# Substitutions in a nanobody against a Shewanella DUF3081 family protein

Target, a DUF3081 family protein from Shewanella: MNHAINMTQALRVYALVIDKGTKAQDSQQANTQQLNTESDDNSYCYEEMLAWSDYDGYTAYLKYNQVTLTLLFHGKYLLDYPSDAKLAAFIQKLNKLANEVK

Starting nanobody: QVQLQESGGGLVQAGGSLRLSCAASGRTFGLFGMGWFRQAPGKEREFVTAISARSGDTNYADSVKGRFTISRDNAKNTAYLQMNSLKPEDTAVYYCAGNVIADLTYPEYVNYWGQGTQVTVSS

Computed backbone of the complex, before any changes:
């Protein structure tokens, strides 16, 4: 199955979540509780998309409904997802949020 | 919405110094890598330097190592570029860049650009 993660769109969505989101500790969304151990002070949540990074931003993460997209240097990425249906939903959510970024 | 605003450009003689500033709007400045690119007439925009969000790790293009120093003041939401020992080939429009990850080596991955400030080094 082909999946088309556009790295430029993913980075714009990450920036959107950081810019318009709230810190995950202040969020009332149930999904953020499953990620608190990995998404402490640097995590933000916007429209159920969770974003965080390592300490200096060398690796960044987007997570939505059990799907994690890891953003790496040189335009590379990794995906961790439990099913093709969940991945498709993630890609739809990513595209929806990317359309909010002008 | 994050906006970047450069200042400090101008005309300077070769061997001189200049300090650029980049003021950022937004409460999340400390989460961004910051950097500088430059573009000389007829050339592509090129990487100059970057500084990481929290530990202050720096990276420099070979052409500026030892002459330029990047720094940041997260309390003032500002990044700085101290340019010493300036050469005529440093003449360019300098752009402040912000990125949510520290990979500022490719301009297409930059999340936020400033408007640019002209630096002209006369011989």
């Amino acid at each position: 199955m082909n999946h088309a993660i556009n790295m430029t769109q993913a980075l714009r969505v990450y920036a959107l979540v950081i810019d318009k989101g709230t810190k995950a500790q202040d969020s009332q969304q149930a999904n953020t509780q499953q990620l608190n151990t990995e998404s402490d002070d640097n995590s933000y949540c916007y429209e159920e998309m969770l974003a965080w990074s390592d300490y200096d931003g060398y690796t960044a993460y987007l997570k939505y409904n059990q799907v994690t997209l890891t953003l790496l240097f040189h335009g590379k990425y990794l995906l961790d997802y439990p099913s093709d249906a969940k991945l498709a939903a993630f890609i739809q959510k990513l595209n929806k949020l990317a359309n909010e970024v002008k | 919405q994050v906006q970047l605003q450069e200042s400090g450009g101008g005309l300077v003689q070769a061997g001189g110094s200049l300090r650029l500033s980049c003021a950022a709007s937004g409460r999340t400045f400390g989460l961004f890598g910051m950097g500088w690119f430059r573009q000389a007439p007829g050339k592509e925009r090129e990487f100059v330097t970057a500084i990481s969000a929290r530990s202050g790790d720096t990276n420099y293009a070979d052409s500026v190592k030892g002459r330029f120093t990047i720094s940041r003041d997260n309390a003032k939401n500002t990044a700085y570029l101290q340019m010493n020992s300036l050469k005529p080939e440093d003449t360019a429009v300098y752009y402040c860049a912000g990125n949510v990850i520290a990979d500022l080596t490719y301009p297409e991955y930059v999340n936020y650009w400033g408007q640019g400030t002209q630096v002209t080094v006369s011989s």

Residues are numbered sequentially along each chain, not by an antibody scheme. All structures and effects on binding described here are computed predictions, not laboratory measurements.

The site spans a target helix carrying M7, L11, Y14, A15 and I18, a loop from Y55 to Y58, and a stretch from F73 to G75. In the starting model, the binder's CDR1 lies against target I18 and Y44, and CDR2 gathers around target D56. CDR3 reaches all three parts of the site. Each variant is made from the best design so far, the incumbent, and compared with it.

## S52D and Y112P

As a result of S52D and Y112P, predicted affinity decreases. Binder S52 in CDR2 hydrogen-bonds to target D56, while Y112 in CDR3 only grazes target A15. The variant cannot be placed reliably on the target, so its contacts are unknown. An aspartate may repel D56, and proline may distort CDR3, but the two effects cannot be separated. Neither substitution is kept.

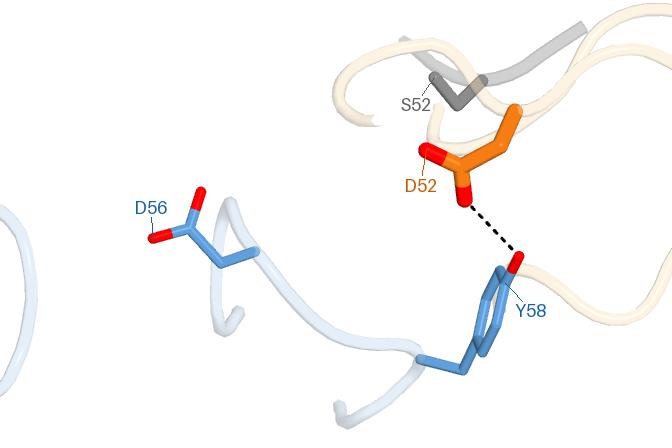
S52D with target D56 and Y58, showing the old side chain in gray, the new one in orange and target residues in blue. Here and below, any dashes link polar atoms that lie close in one sampled model; the text goes by what most predictions agree on, which may be fewer bonds.

## V100T and Y109D

If V100T with Y109D is tested, it is expected to come out behind the incumbent. Both CDR3 positions cover the target helix: V100 rests on target Y14 and A15, and Y109 on target M7 and L11, as well as G75. The variant yields no dependable binding geometry. Added polarity probably suits this nonpolar surface poorly, though either substitution could be responsible. The starting design stays.

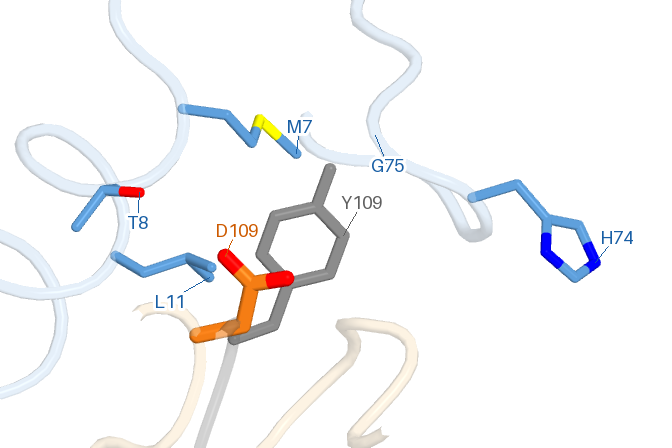
Y109D with target M7, T8, L11, H74 and G75.

## N111Y

Predicted binding after N111Y is about unchanged. Binder N111 in CDR3 hydrogen-bonds to the backbone of target L11. Tyrosine instead lies against target R12, A15 and V101, and elsewhere binder D57 loses its hydrogen bond to target Y58. The new packing may just offset the lost bonds. The substitution is not carried forward.

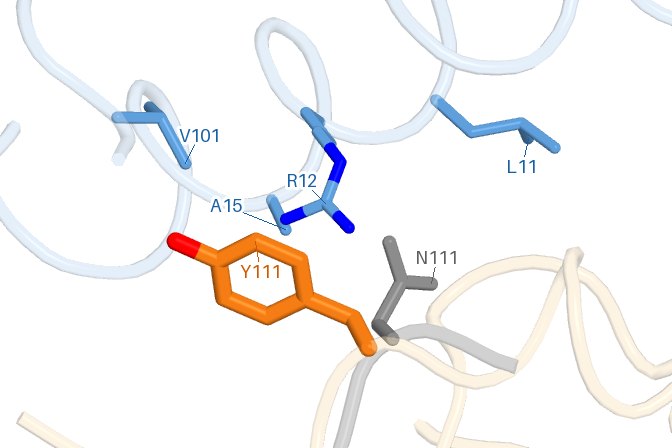
N111Y with target L11, R12, A15 and V101.

## D57N

In the modelled complex, D57N is an affinity-enhancing change. Binder D57 in CDR2 hydrogen-bonds to target Y58 but holds its negative charge close to target D56. Asparagine, similar in shape and neutral, keeps the bond. Relief of repulsion likely explains the gain, which comes even though binder I101 loses contact with target A60. D57N enters the incumbent.

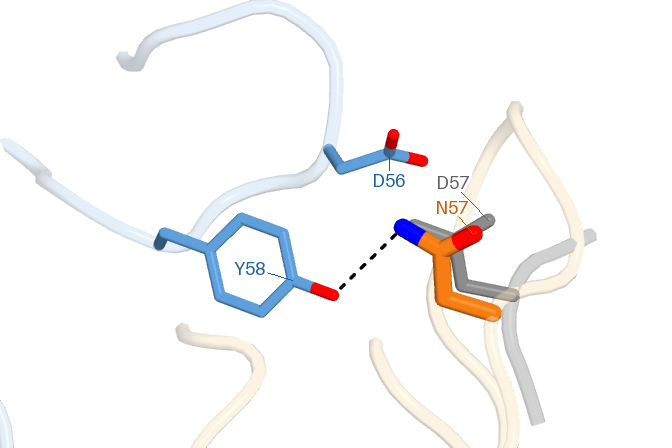
D57N with target D56 and Y58.

## A102P

As a result of A102P, computed affinity falls. Binder A102 in CDR3 sits against target Y58 and F73, and its backbone hydrogen-bonds to that of target G57. No trustworthy arrangement of the complex emerges with proline. Its ring removes the amide hydrogen and restricts the backbone, either of which could upset that pairing. Alanine stays.

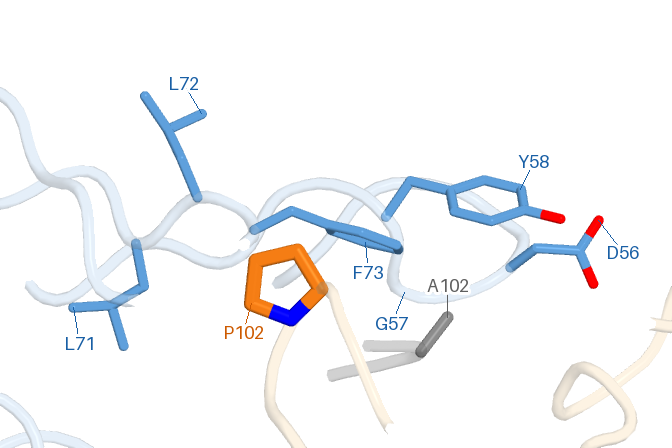
A102P laid onto the earlier design's pose, with target D56, G57, Y58, L71, L72 and F73.

## N111V

If N111V is tested, it is predicted to come out far ahead of the incumbent. This CDR3 position trades its hydrogen bond to the backbone of target L11 for packing against the same residue, and binder T105 gains contact with target H74. A compact nonpolar side chain appears to suit the spot, since the larger tyrosine reaches other residues without benefit. N111V joins D57N in the incumbent.

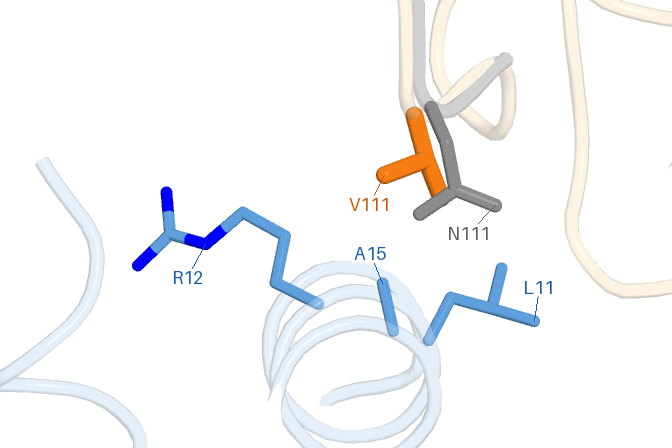
N111V with target L11, R12 and A15.

## T105E

Modelled binding after T105E is greatly reduced. Binder T105 in CDR3 leans on target H74, whereas glutamate finds no lasting partner. Binder F32 also leaves target I18, and binder V100 leaves target L11. These scattered losses suggest that the longer, charged side chain changes how the nanobody sits. Threonine is retained.

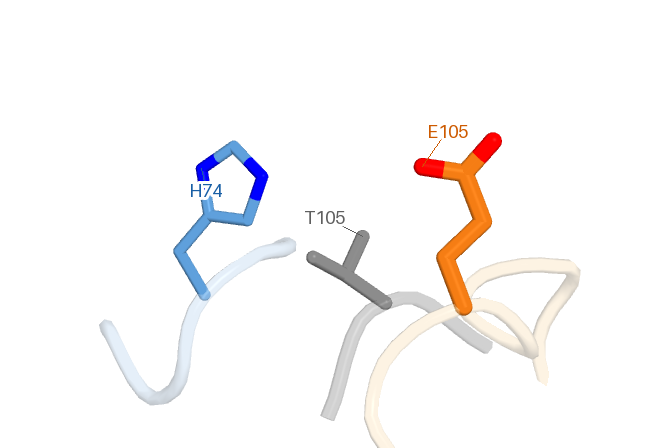
T105E with target H74.

## S52T and A53P

For the binder in complex with the target, S52T with A53P is predicted to enhance affinity. In CDR2, T52 preserves serine's hydrogen bond and packing with target D56 and adds contact with target Y58. P53 settles against target D56, which alanine only brushes. The extra methyl group may fill space while proline steadies the loop, but neither can be credited alone. Both are carried forward with D57N and N111V.

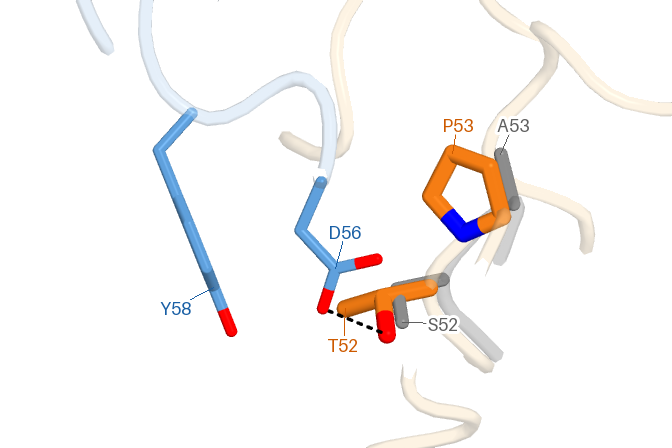
S52T and A53P with target D56 and Y58.

## A102P on the updated incumbent

As a result of A102P in this background, predicted affinity drops sharply. Proline still touches target Y58 but loses alanine's backbone bond to target G57 and its contact with target F73. Binder D103 and T105 lose their interactions with target H74, and binder I101 leaves target A60.

New packing appears, from binder D103 onto target Y58 and from binder V111 and Y112 onto target A15. It apparently cannot make up for the disturbed center of CDR3, and the incumbent stands.

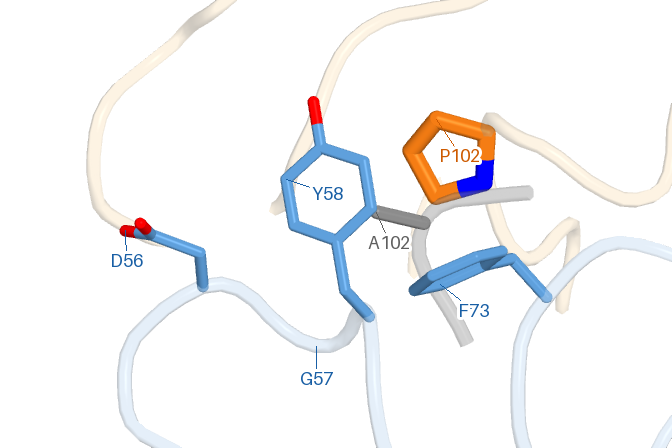
A102P with target D56, G57, Y58 and F73.

## I101L

If I101L is tested, it is expected to trail the incumbent. Binder I101 in CDR3 nestles against target L11 and A60. Leucine keeps both and also reaches target T59 and L71, but binder T52 loses target Y58 and binder T105 loses target H74. Moving the side-chain branch may shift the neighboring loops, so that broader local contact costs fit elsewhere. Isoleucine stays.

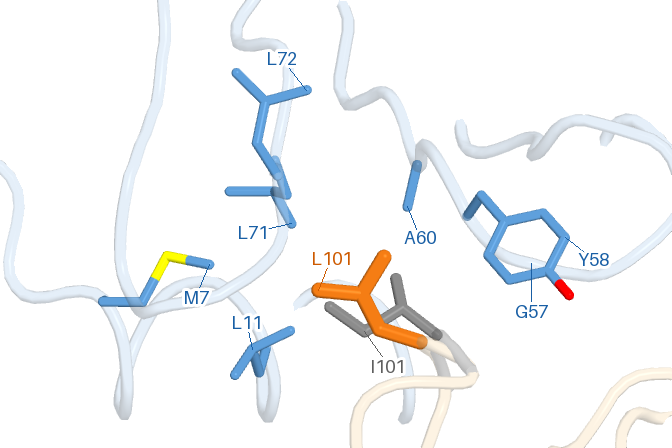
I101L with target residues including L11, Y58, A60 and L71.

## Y109W and V110I

Computed binding after Y109W and V110I is reduced. In the incumbent's CDR3, Y109 spans target M7, L11, H74 and G75. Tryptophan keeps all but H74, which binder T105 also loses. Binder position 110 makes no stable target contact as either valine or isoleucine. The larger ring is a plausible cause, although an indirect effect of V110I remains possible. Neither is kept.

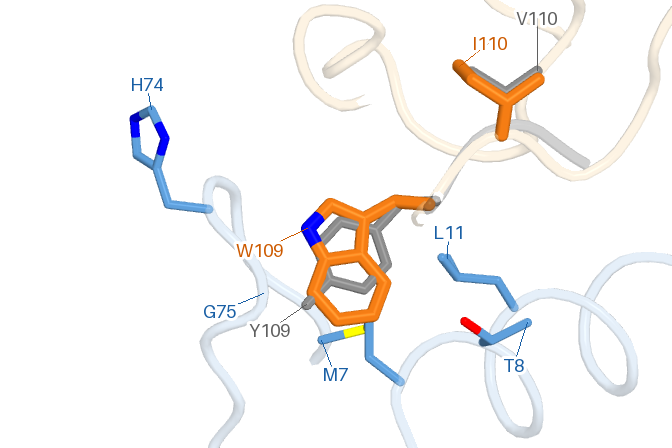
Y109W and V110I with target M7, T8, L11, H74 and G75.

## A102L

In the predicted complex, A102L is a strongly affinity-reducing change. Like proline, leucine retains target Y58 but loses target F73 and the backbone bond to target G57. Binder I101 gains target L71 and F73, while binder V100 comes away from target L11 and A15, and binder T105 from target H74.

Leucine still has an amide hydrogen, so the problem it shares with proline is probably steric: the two backbones seem to need a small residue here to meet. Alanine remains.

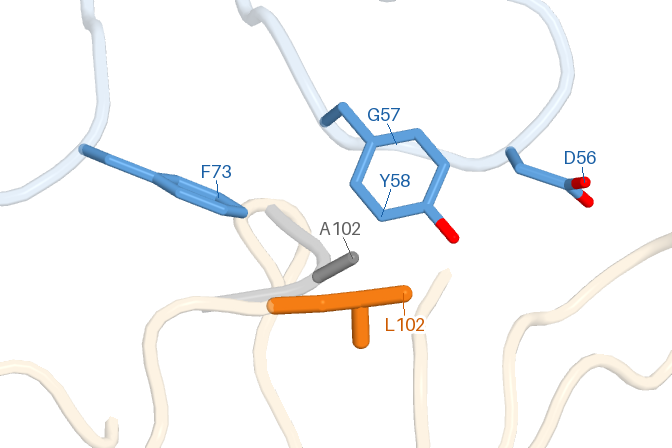
A102L with target D56, G57, Y58 and F73.

## Y109S

As a result of Y109S, modelled affinity decreases steeply. The binder's tyrosine bridges target M7 and L11 on the helix to target H74 and G75 on a loop. Serine scarcely reaches L11, and binder T105 again loses H74. This single substitution suggests that the ring supplies important packing, in keeping with the paired variant containing Y109D. The incumbent is unchanged.

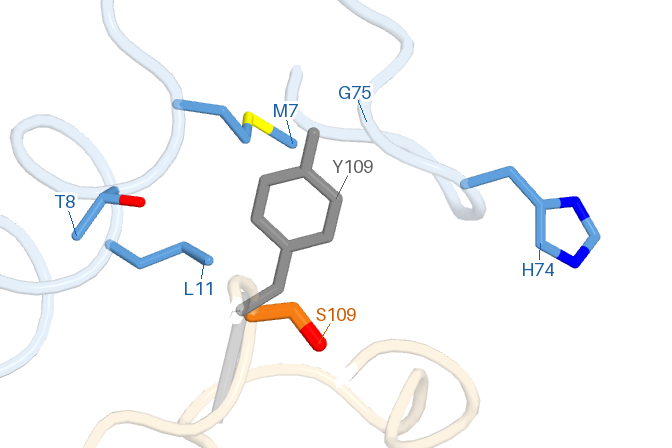
Y109S with target M7, T8, L11, H74 and G75.

## T52L

If T52L is tested, it is predicted to fall far behind the incumbent. Leucine still contacts target D56 and Y58 from CDR2, but it has no hydroxyl to hydrogen-bond with D56. Binder I101 also loses target A60. Covering a carboxylate while removing its bonding partner is probably costly, and a need for a small donor here would also fit the variant containing S52D. Threonine stays.

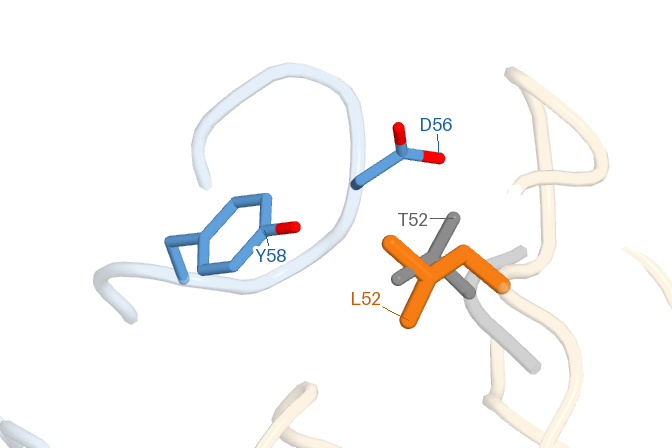
T52L with target D56 and Y58.

## D103E

Predicted binding after D103E is weaker. Binder D103 in CDR3 lies on target F73 and hydrogen-bonds to the backbone of target H74. Glutamate preserves both interactions and adds packing against H74, while binder T105 loses its own contact there. The extra methylene may displace this neighbor, though the contacts give no clear explanation. Aspartate is retained.

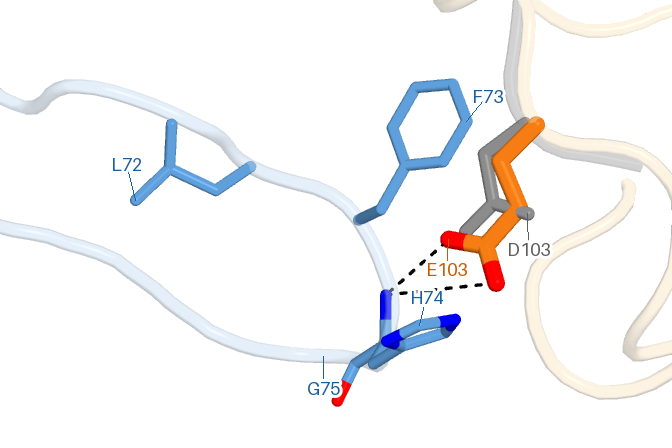
D103E with target L72, F73, H74 and G75.

## E108S

For the modelled complex, E108S is an affinity-reducing change. This CDR3 position only skims target T8, whether it holds glutamate or serine, so direct contacts do not account for the result. The substitution is not kept.

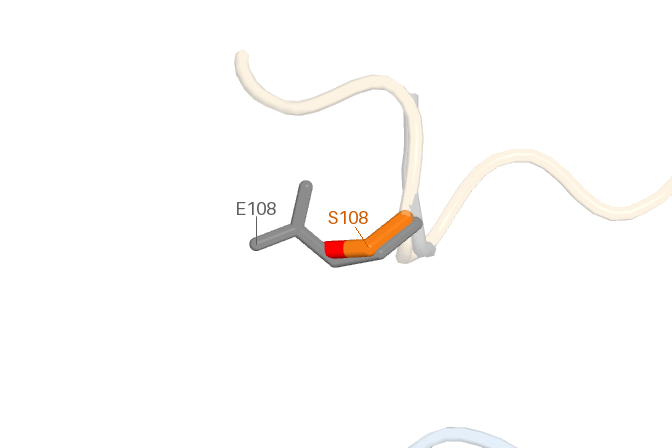
E108S, with no target residue close enough to be drawn.

## The resulting design and what the target favors

The best design overall carries S52T, A53P, D57N and N111V. It is predicted to bind far better than the starting nanobody, with moderate confidence in the modelled interface.

Final nanobody: QVQLQESGGGLVQAGGSLRLSCAASGRTFGLFGMGWFRQAPGKEREFVTAITPRSGNTNYADSVKGRFTISRDNAKNTAYLQMNSLKPEDTAVYYCAGNVIADLTYPEYVVYWGQGTQVTVSS

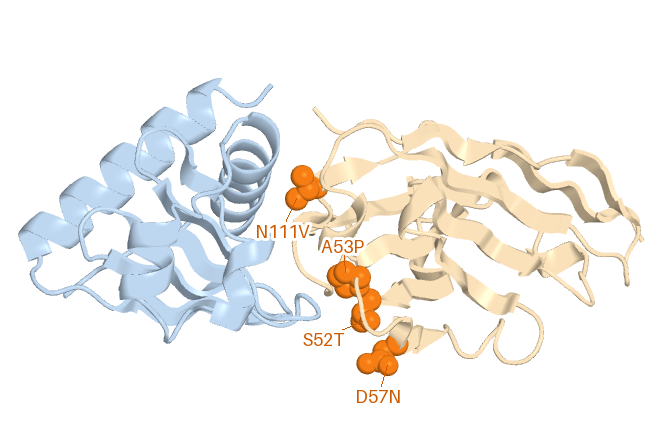
The whole final complex, with the target in pale blue, the binder in pale orange and side chains that differ from the start as orange spheres.

Around target D56 and Y58, the predictions favor compact, neutral hydrogen-bonding side chains in CDR2. Binder T52 and S55 engage D56, and binder N57 bonds to Y58. T52 and P53 are supported as a pair. Negative charge close to target D56 is best avoided, as is a bulky nonpolar residue at binder position 52.

Along the target helix, the predictions favor well-fitted hydrophobic cover of L11, supplied by binder V100, I101, Y109 and V111. Shape matters: valine is preferred to asparagine or tyrosine at 111, and isoleucine to leucine at 101. No variant that replaces Y109 matches its incumbent.

Between target G57 and H74, they favor a small alanine at binder position 102, which allows the backbones to pair, with D103 and T105 holding target H74. Proline or leucine at 102 and glutamate at 103 or 105 are all disfavored, even where they create new contacts.